# Side-chain replacements in a nanobody against a Streptomyces toxin

Target, a Streptomyces toxin (possibly a single domain): MPVDLTGTCLTLDDGHPAVRFTRTYDHPADRVWQFVTDPDELEQWFPFRAEMELRPGGTIRFSGPDVPEFTGRVLAIDPPRHLSFEWGGDELHFDLEAVAERRTRFTLTNVLGEANTAARNGAGWEVCLGALDAKARGERFEGSHTGPSASWKEYYAGYLDAGAPSGAPVPGLD

Starting nanobody: EVQLVESGGGVVQPGGSLRLSCVASRITRPLPVMAWYRQTPGNQRDWLATIIKEGGTAYADSVKGRFTVSRDNAKNTVYLQMNSLRPEDTALYYCRDLAGFYWGQGTLVTVSS

The target site combined loops (including P47, F48 and G64 to E69), strand residues (F70, W87, D90, N110) and helical residues (including R120, N121, C128 and W152), offering both aromatic and charged surface. Both chains are numbered sequentially, without an antibody numbering scheme. All structures and effects on binding were computed, and none was measured.

## Round 1: L31D+D97Y

Predicted binding was weaker with L31D in CDR1 and D97Y in CDR3, so the starting design was kept. Neither design could be placed reliably on the target, leaving no contacts to explain the difference.

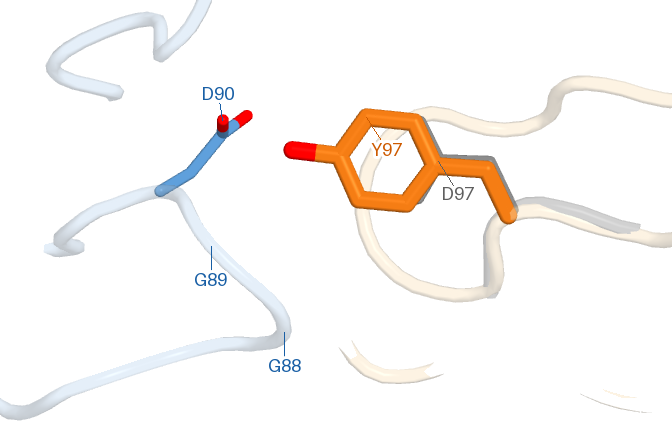
D97Y near target G88, G89 and D90, with the old binder laid onto the new pose (old side chain gray, new orange, target residues blue). These views use one predicted model apiece and draw its polar contacts as dashes; a bond that most other predictions lack is treated as absent in the text.

## Round 2: R29Y+A58R

With R29Y in CDR1 and A58R in CDR2, the nanobody outperformed the start in silico, and both replacements were carried forward. A defined pose emerged, with Y29 against target G89, G113 and E114, and R58 against target D66 and P68. Glycines leave backbone accessible to a flat ring, and arginine complements an acidic loop, so either replacement may have helped.

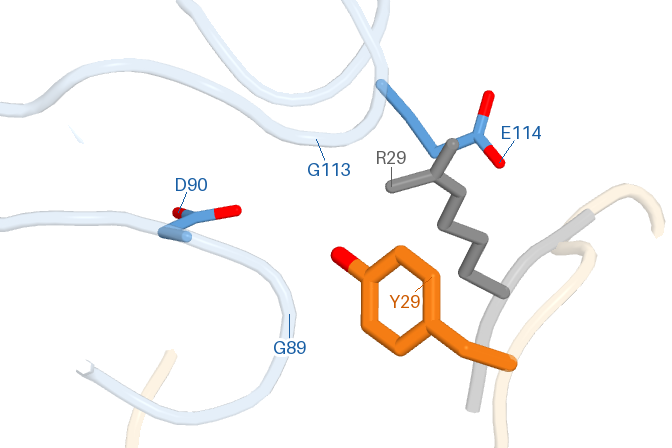
R29Y beside target G89, D90, G113 and E114.

## Round 3: F101M

Computed binding went down sharply with F101M in CDR3. The phenylalanine had rested on target P47, G124, C128 and W152, whereas the variant had no dependable pose. This design probably relied on the rigid ring as an anchor.

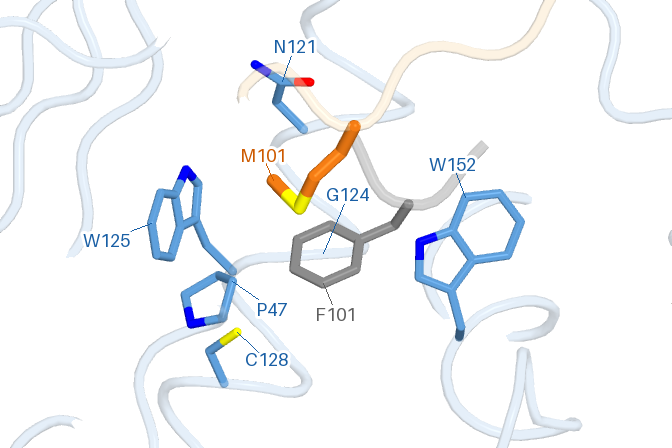
F101M among target P47, G124, C128 and W152.

## Round 4: I52W+Y102F

I52W in CDR2 and Y102F in CDR3 made the nanobody far less likely to bind, by the model, and its placement became uncertain. I52 had contacted target P68 and F70, while Y102 had touched target R120 and V170 and hydrogen-bonded to the P169 backbone. Crowding by tryptophan or loss of the tyrosine hydroxyl could have been responsible.

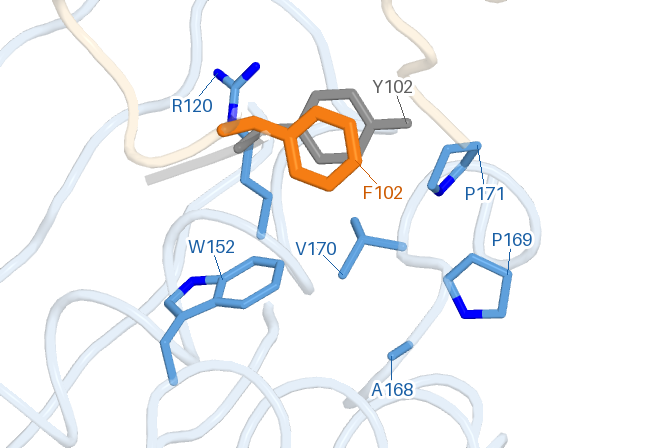
Y102F near target R120, P169 and V170.

## Round 5: L98V+Y102R

The modelled interface deteriorated severely under the CDR3 pair L98V+Y102R, leaving no trustworthy pose. The shorter valine may have failed to reach target F48, which L98 had touched. Arginine at binder position 102 would also have brought a like charge toward target R120.

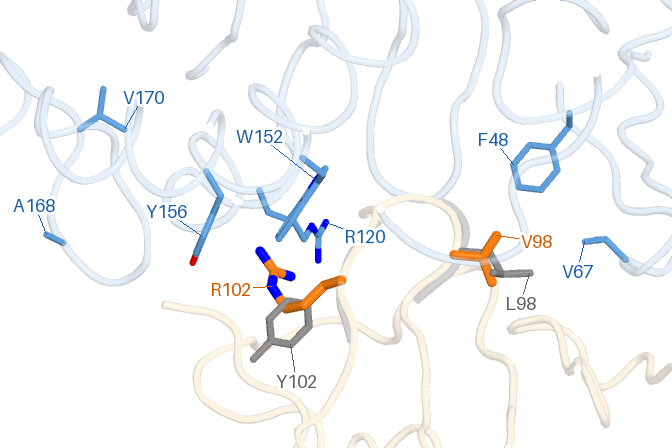
Y102R and L98V with target F48, R120, W152 and V170.

## Round 6: R58P+L98R

R58P in CDR2 with L98R in CDR3 gave much weaker predicted binding and an unresolved pose. Proline removed the long, positive side chain that had met target D66 and P68, and it restricts the backbone. Arginine put a charge where leucine had made nonpolar contact with target F48. Either could account for the decline.

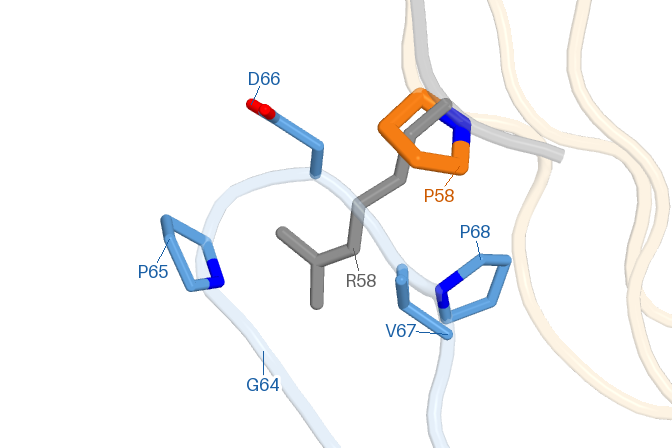
R58P near target G64 to P68, with the variant laid onto the earlier design's pose.

## Round 7: D97Y+G100Q

The CDR3 variant D97Y+G100Q greatly underperformed the best design so far in silico and could not be positioned with confidence. D97 had formed a salt bridge with target R120, which tyrosine cannot reproduce. G100 had only grazed target R120 and N121, and the separate effect of glutamine there remained unknown.

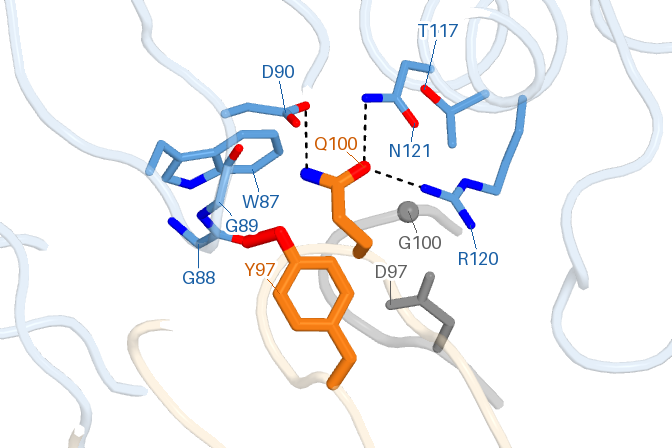
G100Q and D97Y with target W87, D90, R120 and N121.

## Round 8: Y29N+F101Y

After Y29N in CDR1 and F101Y in CDR3, computed binding fell steeply and the pose was no longer clear. Asparagine removed the ring lying against target G89, G113 and E114. Tyrosine added a hydroxyl that may have been poorly accommodated in the largely nonpolar patch around target C128 and W152.

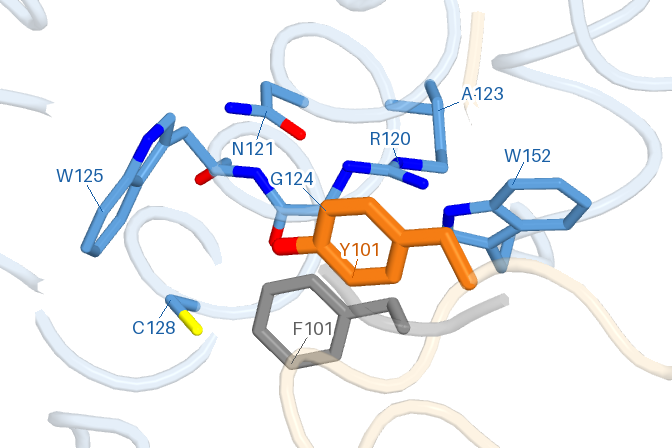
F101Y near target G124, C128 and W152, with the variant laid onto the earlier design's pose.

## Round 9: G100Y

Predicted binding was much stronger with G100Y in CDR3, which was carried forward. Where glycine had made only glancing contact, Y100 lay against target W87, R120, N121 and W125. It hydrogen-bonded to target W87, N110 and N121 and, through its own backbone, to W152. Tyrosine apparently filled a vacant pocket that suited both its ring and its polar tip.

Elsewhere, binder F101 gained contact with target H145, while binder Y102 and Q105 lost contact with target V170 and P171, respectively.

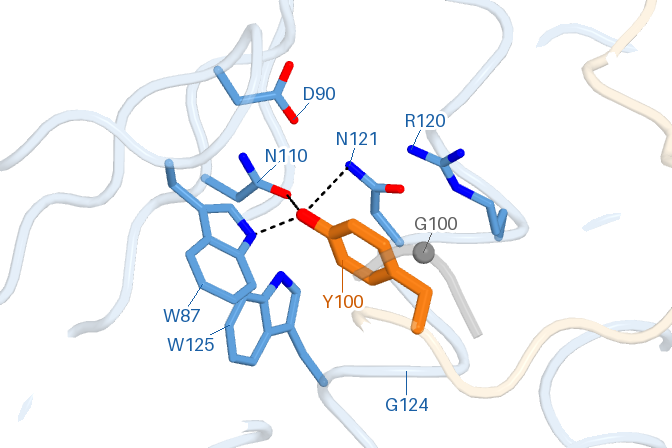
G100Y among target W87, N110, R120, N121 and W125.

## Round 10: Y29N+D97E

By the model, Y29N in CDR1 with D97E in CDR3 made binding less likely. Y29 had contacted target G89, G113 and E114 and hydrogen-bonded to D90, whereas N29 merely brushed E114. E97 kept the negative charge but lost the salt bridge to target R120, suggesting that side-chain length mattered. Binder T28 also lost contact with target E114, and Y100 its hydrogen bond to target N121.

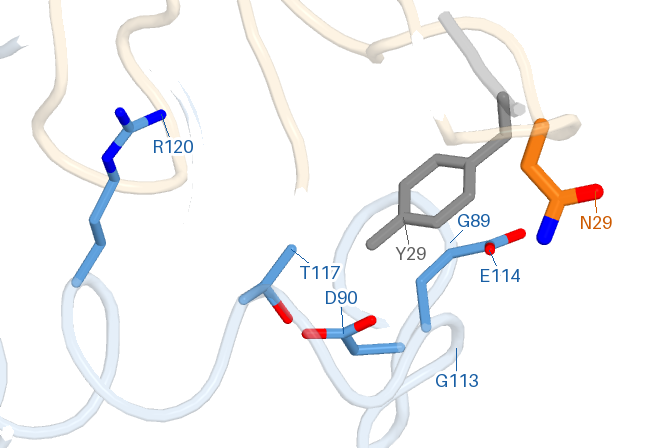
Y29N beside target G89, D90, G113 and E114.

## Round 11: A99M+Y100F

Computed binding was essentially unchanged by A99M+Y100F in CDR3, and the pair was not kept. M99 retained alanine's contacts with target F48 and W87 and added F70. F100 stayed against target W87, R120 and N121 and reached D90, but lost W125 and tyrosine's hydrogen bonds. Binder R58 gained target V67, while binder V33 lost target F48. The ring may have supplied most of the benefit at position 100, or methionine may have offset a loss.

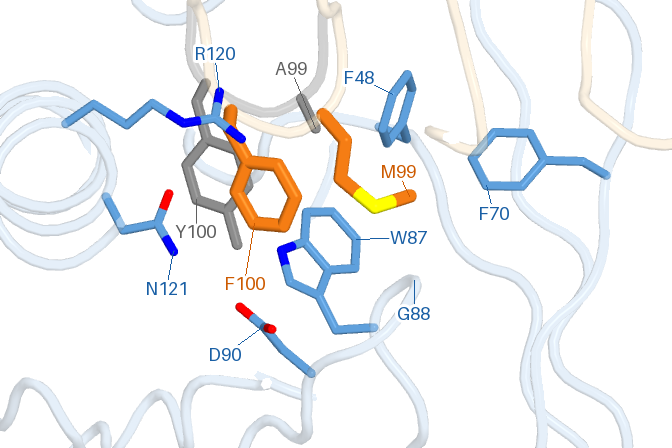
Y100F and A99M with target F48, F70, W87, R120 and N121.

## Round 12: V33Y+Y102W

V33Y in CDR1 and Y102W in CDR3 weakened predicted binding drastically, and no reliable placement remained. V33 had sat against target F48, V67 and F70, and Y102 against target R120, W152 and Y156. Both replacements added bulk where room may have been limited.

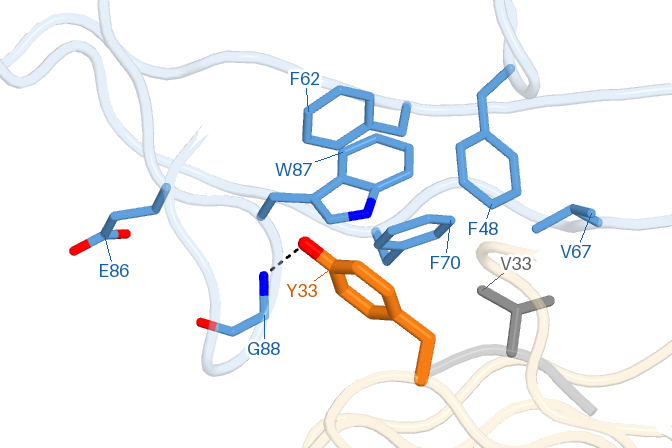
V33Y near target F48, V67, F70 and W87.

## Round 13: P32I+F101M

The modelled interface improved with P32I in CDR1 and F101M in CDR3, giving a new best design so far. Proline had touched only target G88, whereas I32 also reached the rings of F70 and W87. M101 kept target C128 and gained V127, but gave up P47, H145 and W152. Binder V2 gained a backbone-to-backbone hydrogen bond with target S166, while Y100 lost its bond to target N110 and binder W103 its contact with target P148.

F101M alone had been very unfavorable in round 3. The added support of Y100, I32 or both may have made the phenylalanine dispensable, although methionine's own contribution here was not isolated.

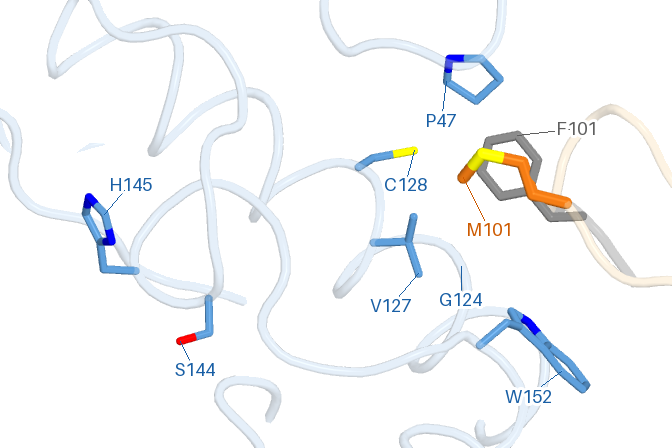
F101M among target P47, V127, C128, H145 and W152.

## Round 14: T28V+I32A

In silico, the CDR1 pair T28V+I32A underperformed by a wide margin, with an ill-defined pose. T28 had hydrogen-bonded to target E114 through both backbone and side chain, and valine lacks the hydroxyl. Alanine was probably too short to preserve isoleucine's contacts with target F70 and W87.

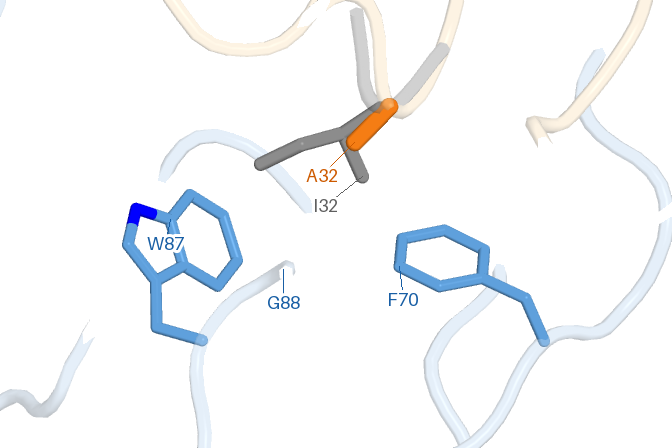
I32A near target F70, W87 and G88, with the variant laid onto the earlier design's pose.

## Round 15: G56W

G56W in CDR2 sent computed binding far down and left the placement in doubt. Glycine had scarcely reached target P68, so lost contact explains little. Tryptophan may have crowded that target loop or disturbed a CDR2 conformation that required glycine.

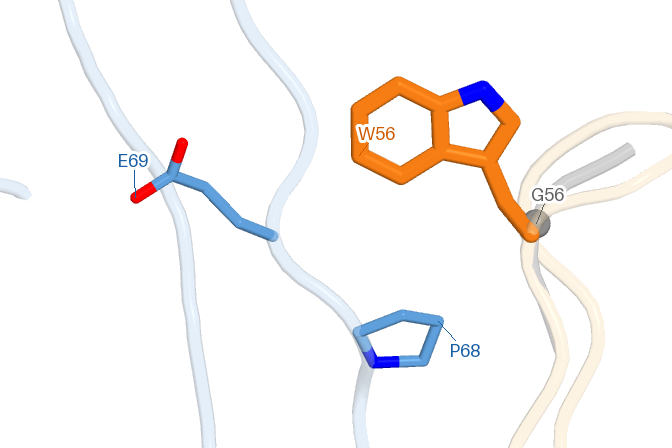
G56W near target P68 and E69, with the variant laid onto the earlier design's pose.

## Final design and target preferences

The best design overall came from round 13 and carried R29Y+P32I+A58R+G100Y+F101M. Its interface was modelled with confidence, and its predicted binding was far stronger than that of the start.

Final nanobody: EVQLVESGGGVVQPGGSLRLSCVASRITYPLIVMAWYRQTPGNQRDWLATIIKEGGTRYADSVKGRFTVSRDNAKNTVYLQMNSLRPEDTALYYCRDLAYMYWGQGTLVTVSS

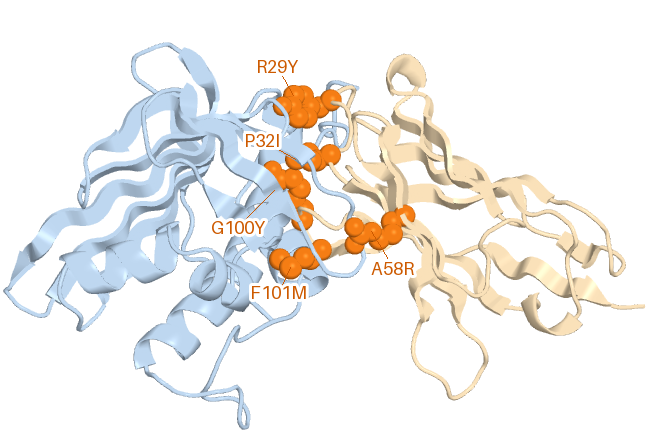
The final complex, with the target pale blue, the binder pale orange and side chains that differ from the start as orange spheres.

The predictions most clearly favored an aromatic ring at binder position 100, among target W87, R120 and N121. Tyrosine there was the only gain traced to a single replacement. Paired replacements suggested further preferences: tyrosine at 29 and threonine at 28 beside target E114, aspartate at 97 opposite target R120, and arginine at 58 near target D66. Aliphatic binder residues I32, V33, I52, L98 and A99 covered target F48, F70 and W87, while Y102 lay against target R120 and W152. Position 101 appeared to need a nonpolar side chain near target C128, with methionine succeeding only alongside Y100 and I32.

The predictions disfavored tryptophan at binder position 56. Subject to the ambiguity of paired replacements, they also argued against large rings at 33 or 52, smaller side chains at 29 or 32, proline at 58, and replacing D97, L98 or Y102.